# Designing a minibinder against a streptococcal universal stress protein

This site on a universal stress protein from Streptococcus poses a problem of mixed chemistry. Aromatic and aliphatic side chains lie beside charged groups and loop backbone, so a binder has to cover greasy surface without stranding polar atoms that would otherwise bond with water.

Target sequence: MTYQYKRILVGIDGSPQAEIALKKGIQIAINDKAELILAHVIDTRATQSVATLDGFVFEQLENEANRILKKYKELAQEKGLENVKSIIEFGNPKTLLATDIPEKENVDLIMLGATGLSTFERLLIGSSSEYIMRHAAVDILIVRK

Starting minibinder, 84 residues: HDSEEKEEEAYIAINLMVFLANRYKKMEDEDDKKKLYRIFKKLAKLLGIDAEEAFKIFKKNEEEFYYYLANFLIRLIKKFKNNQ

Backbone model:
Amino acid sequence: MTYQYKRILVGIDGSPQAEIALKKGIQIAINDKAELILAHVIDTRATQSVATLDGFVFEQLENEANRILKKYKELAQEKGLENVKSIIEFGNPKTLLATDIPEKENVDLIMLGATGLSTFERLLIGSSSEYIMRHAAVDILIVRK
Amino acid sequence: HDSEEKEEEAYIAINLMVFLANRYKKMEDEDDKKKLYRIFKKLAKLLGIDAEEAFKIFKKNEEEFYYYLANFLIRLIKKFKNNQ
């Protein structure tokens, strides 16, 4: 008997690394007949910075998130995966991806690109990937290639 | 820890500046472009970044823009740690 995942979460930030993780997630979801869940988190931890944003800028952030998620949902469907949905959340990417979304959606695999969720995380200690590996209660796959 | 919070604030603000610059480039409506640039300037001011200089670099070379912001972030994080 081969182990099969049922609900796979992929963290999406629009980076090339997240796209690589997505493509592998599509294949695993097809092989396992799993639901693929694409999640993008708009980081709102920076209270002063978030306070400078108006409704127009929040609309632009949501529109870009929707564009990216639509692109990847269509890619999944093109490859033959129909059981795919997308989620946009506002908040802390670390806790939302590690615990909140996986618990709510009954996820049994979290997939992330090797460089985390943003361009600058490589410059800081304590990347989102490191936090998620420490605190998640489910299997994690860090996709490098 | 107060330093960690300031580091995260700076990191998120810089990522928002990158987003706004990229959105500005793709935006066709001139009034909407002005709105995007206005917020870009506000975020730059929060960090002590010269918004006009940063945006000039962005228009010339996007890779150089990312290095400019990354180097600024590194210097700012060092300043936060030295003030503890």

All structures and changes in binding described here were computed, not measured. Mutations always refer to the binder, and each mutant was built from and compared with the working design, the best one up to that point.

## Helix 1 and the target's D43–S49 stretch

E9V+L69D gave lower predicted affinity. Binder E9 had hydrogen-bonded to target S49 and the backbone of Q48 and S49, which a valine side chain cannot do. Binder L69 had rested against target F120, whereas aspartate found no lasting partner. The pose shifted, and binder I14 and V18 also left F120. Either mutation could have been responsible.

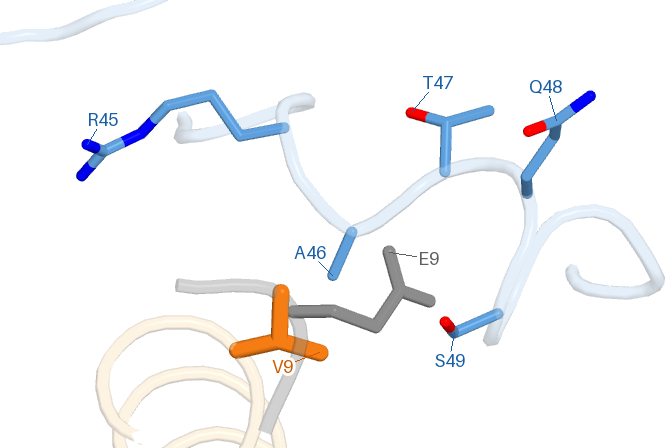
E9V beside target R45, Q48 and S49, with the old side chain gray, the new one orange and target residues blue. Dashes in these pictures mark polar contacts in a single prediction; the discussion ignores those that don't recur across predictions.

With E4Q+I12S, predicted affinity was higher, and this became the working design. Binder I12 had lain against target D43, R45 and A46; serine hydrogen-bonded to D43 and the A46 backbone, suggesting that a small hydroxyl suited this polar spot. Q4 only grazed target K94, where E4 had made no steady contact. This mutant alone could not divide the credit.

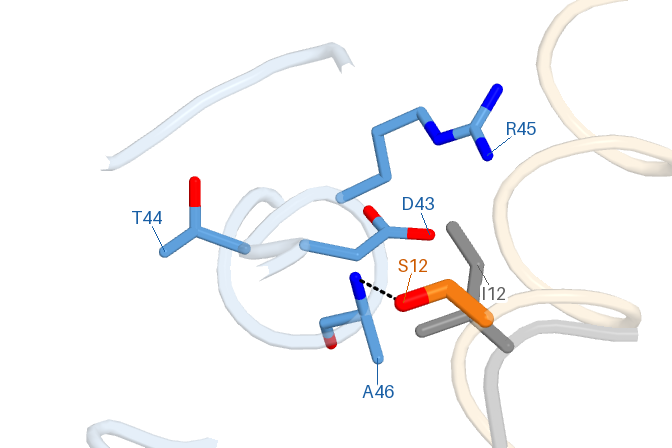
I12S with target D43, T44, R45 and A46.

S12T+F19M made predicted affinity much lower. Threonine touched target A46 but lost serine's hydrogen bonds, despite retaining a hydroxyl. Binder F19 had covered target Q60, L61 and E64, and methionine traded Q60 for H40. The pose moved and binder Y11 lost target F120. Both the added methyl and the missing ring were plausible causes.

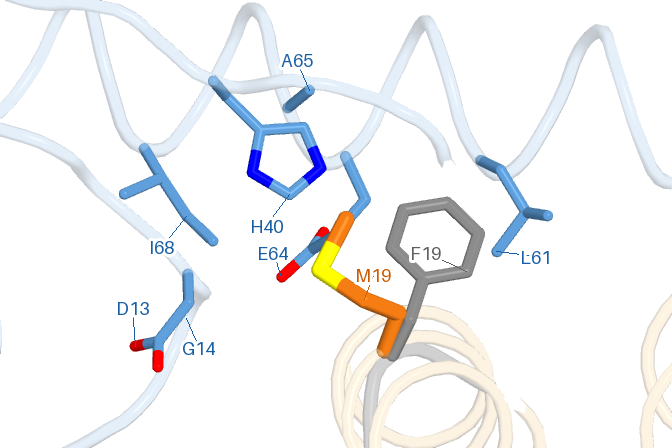
F19M near target H40, L61 and E64, with the old binder laid onto the new pose.

## Around target F120 and R45

A70L left predicted affinity essentially unchanged, so alanine stayed. Both residues contacted target F120, and the larger one reached no new partner.

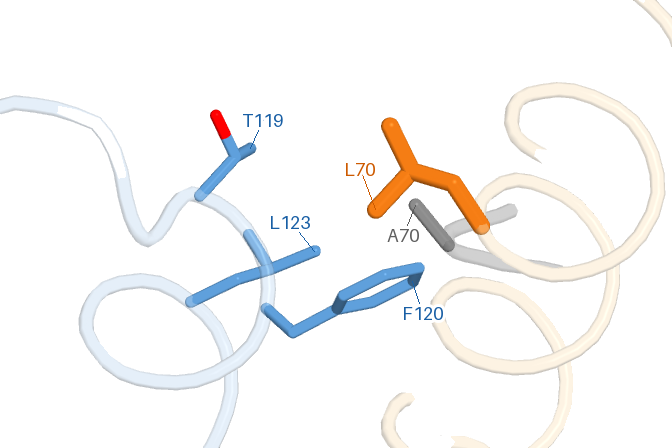
A70L with target T119, F120 and L123.

Predicted affinity was also about the same for E9Q, which was not kept. Glutamine gave up the hydrogen bond to target S49 and only brushed R45, A46 and S49. That bond apparently contributed little.

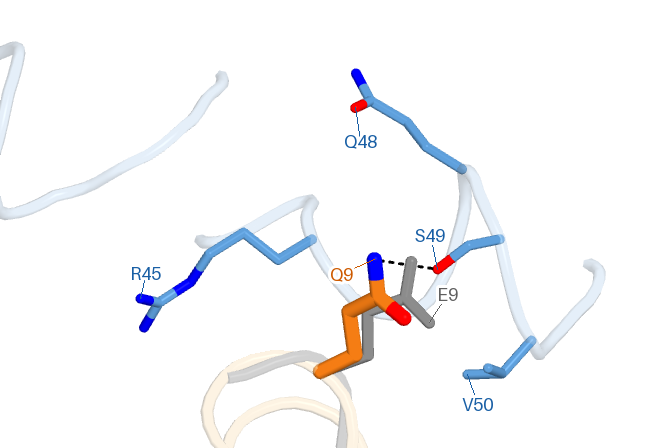
E9Q with target R45, Q48, S49 and V50.

E8D made no appreciable difference to predicted affinity, and E8 remained. The shorter acid preserved the salt bridges to target R45 and K94, so the exact reach seemed unimportant. Elsewhere, binder L46 lost touch with target V50.

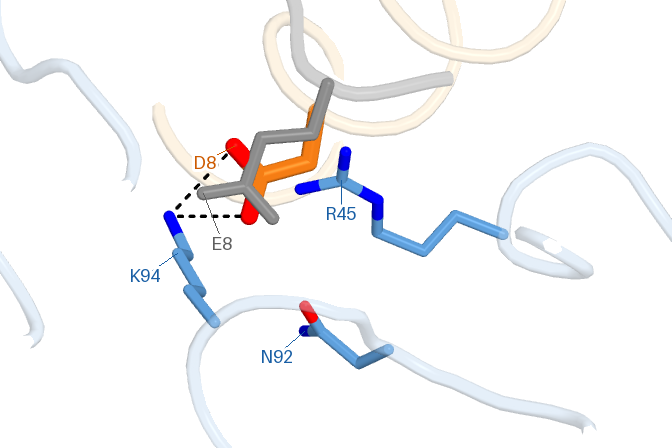
E8D with target R45, N92 and K94.

## Helices 1 and 2 along the target's D43–L61 stretch

I39S raised predicted affinity and joined the working design. Isoleucine had leaned on target V57, while serine only skimmed L53, D54 and V57. New contacts appeared elsewhere: binder M27 met target F56, binder K35 met target D54, and binder K42 hydrogen-bonded to the target's T52 backbone. Removing bulk may have let helix 2 settle differently.

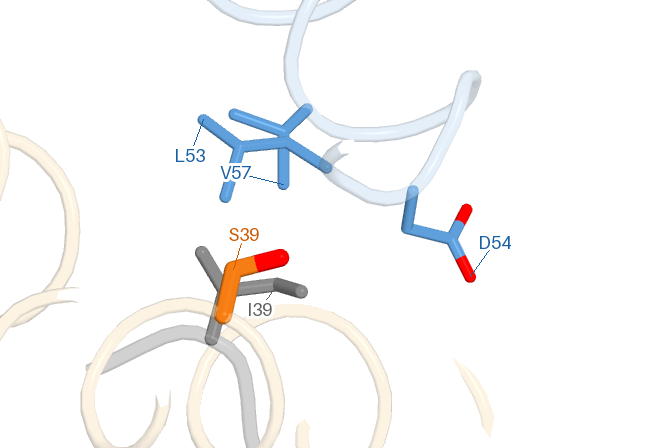
I39S with target L53, D54 and V57.

For S12L+V18A, predicted affinity was lower. Leucine touched target D43 but could not replace serine's hydrogen bonds, and alanine kept little of valine's contact with target F120. The pose shifted, bringing some new nonpolar contacts but undoing those gained with I39S. The costs of the two mutations could not be separated.

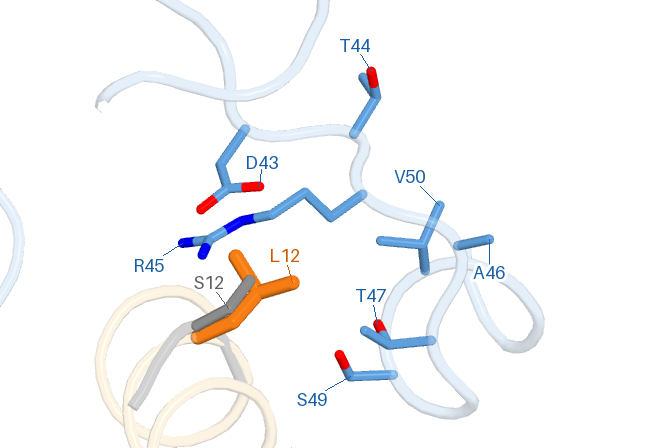
S12L with target D43, R45 and A46.

D32H produced a similar predicted affinity and was set aside. Histidine sat against target F56 as aspartate had, with no evident benefit from its ring.

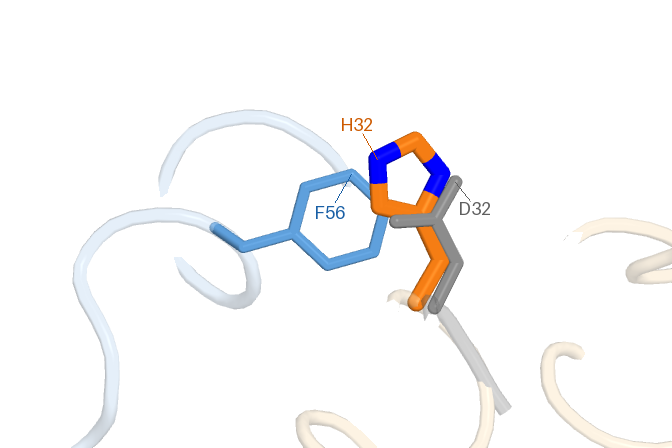
D32H beside target F56.

Q4G+K35Y lowered predicted affinity. Glycine lost glutamine's faint contact with target K94. Tyrosine kept lysine's contacts with target D54 and F56 and added a hydrogen bond to D54, but binder R38 lost its salt bridge to that aspartate. Binder M27 also left target F56, and binder Y11 left target E121. Tyrosine may have displaced a better partner for D54, although glycine could also have loosened helix 1.

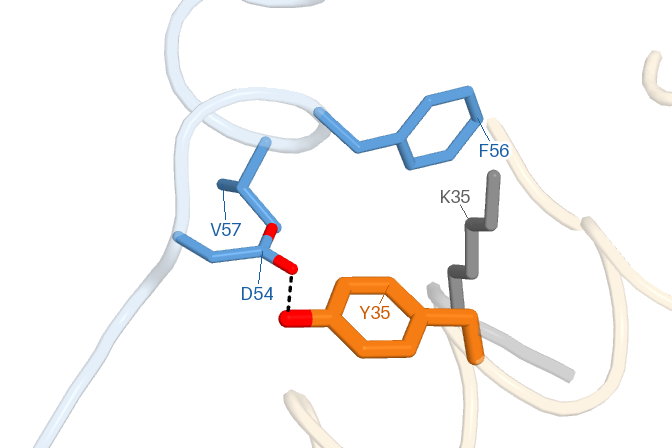
K35Y with target D54, F56 and V57.

Predicted affinity was far lower with N15D+L16Y. Binder N15 had lightly touched target S118 and F120, and aspartate held neither. Tyrosine retained leucine's contact with target L61, reached T47 and L53, and hydrogen-bonded to the D43 backbone, while binder Y11 lost target F120. The added contacts did not explain the drop; a poorly accommodated charge or crowding by the ring might have.

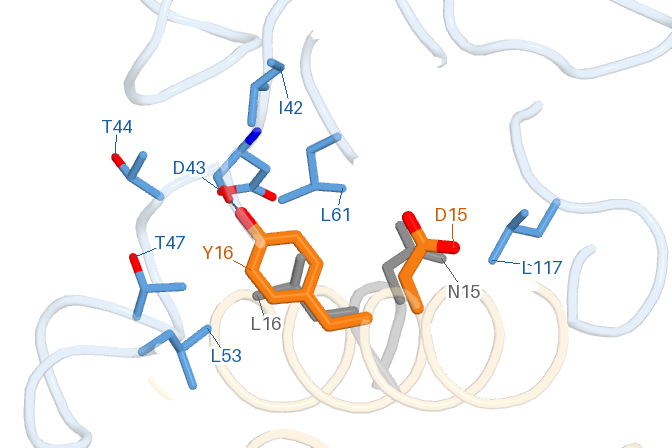
N15D+L16Y with target D43, T47, L53 and L61.

## The target's F120 patch and V50 loop

I14M+A70Y had little effect on predicted affinity and was not carried forward. Both positions still contacted target F120. Tyrosine also reached target L123, but binder I77 lost target L124. As with A70L, more bulk at position 70 brought no evident gain.

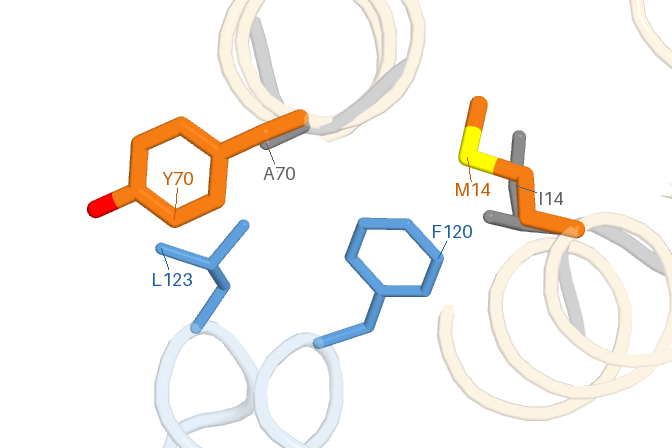
I14M+A70Y with target F120 and L123.

L46G gave higher predicted affinity and was adopted. Leucine had pressed against target S49 and V50, whereas glycine scarcely reached V50. Binder E9 gained contacts with target R45 and Q48, and binder S12 added a hydrogen bond to the target's D43 backbone. The freed space may have let helix 1 seat better. The contacts gained with I39S disappeared, so they were evidently not essential.

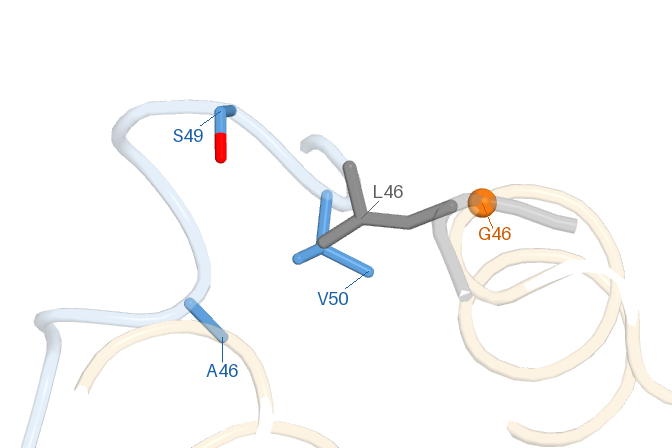
L46G with target A46, S49 and V50.

## Target F120 and D43

Predicted affinity held about level with Y11F, and tyrosine was retained. Either ring lay against target F120, E121 and L124, suggesting that the hydroxyl was dispensable.

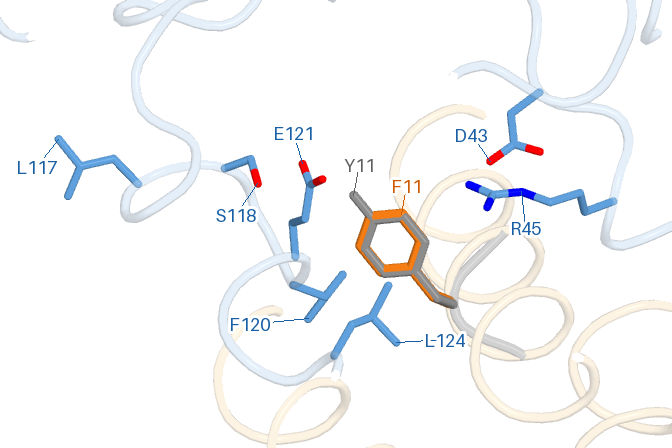
Y11F with target F120, E121 and L124.

L69M likewise left predicted affinity much as it was, and leucine stayed. Methionine made only glancing contact with target F120, so the closer fit of leucine did not seem critical.

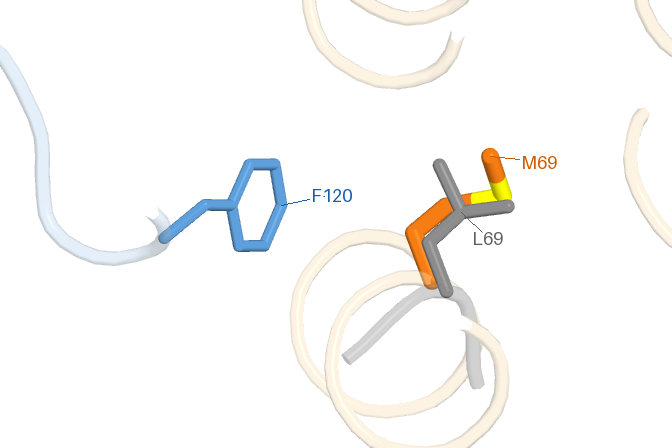
L69M beside target F120.

S12I resulted in lower predicted affinity. Isoleucine still touched target D43, R45 and A46, but serine's hydrogen bonds to the D43 side chain and the D43 and A46 backbone were gone. Binder E8 also lost its packing against target R45. This reversion isolated position 12 and supported the inference from the threonine and leucine mutants that serine's small size and hydrogen bonding mattered.

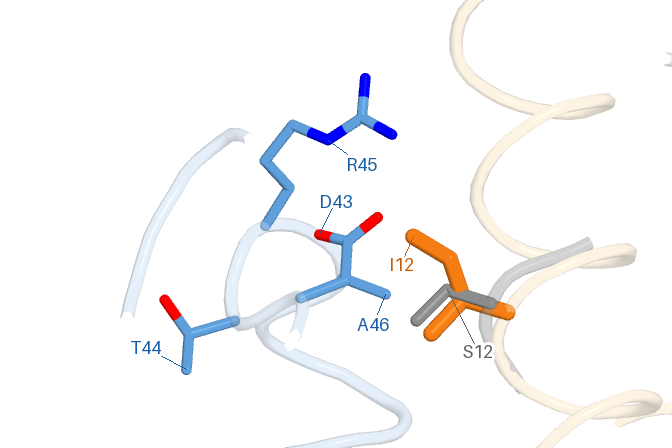
S12I with target D43, T44, R45 and A46.

## What the target wants

The best design carried E4Q+I12S+I39S+L46G. Its predicted affinity was much higher than that of the start, and its interface was modelled with confidence.

Final sequence: HDSQEKEEEAYSAINLMVFLANRYKKMEDEDDKKKLYRSFKKLAKGLGIDAEEAFKIFKKNEEEFYYYLANFLIRLIKKFKNNQ

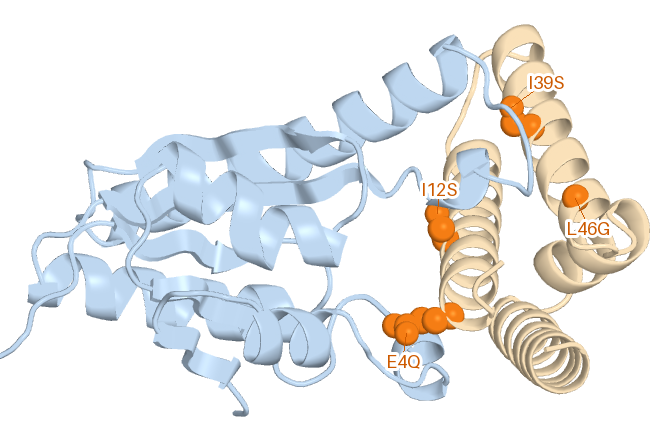
The whole final complex, with the target pale blue, the binder pale orange and side chains that differ from the start as orange spheres.

The predictions favored serine at binder position 12, hydrogen-bonding to target D43 and the nearby backbone. They also favored small residues on helix 2: serine at 39, facing target L53–V57, and glycine at 46, facing the target's V50 loop.

Nonpolar contacts carried much of the remaining modelled interface. Binder Y11, I14, V18, Y66, L69, A70 and L73 surrounded target F120, where conservative swaps at 11, 14 and 69 and larger residues at 70 were tolerated without gain. Binder L16 and F19 covered target L61, L20 met target V57, and L36 met target F56. Salt bridges joined an acid at binder position 8 to target R45 and K94, binder R23 to target E64, and binder R38 to target D54, though none was tested by removing the binder's charge alone.

The predictions argued most directly against extra bulk at binder positions 12, 39 and 46. Acids at 15 or 69, tyrosine at 16 or 35, and loss of V18 or F19 also accompanied lower predicted affinity, but only in paired mutations, so they remained suspects rather than established causes.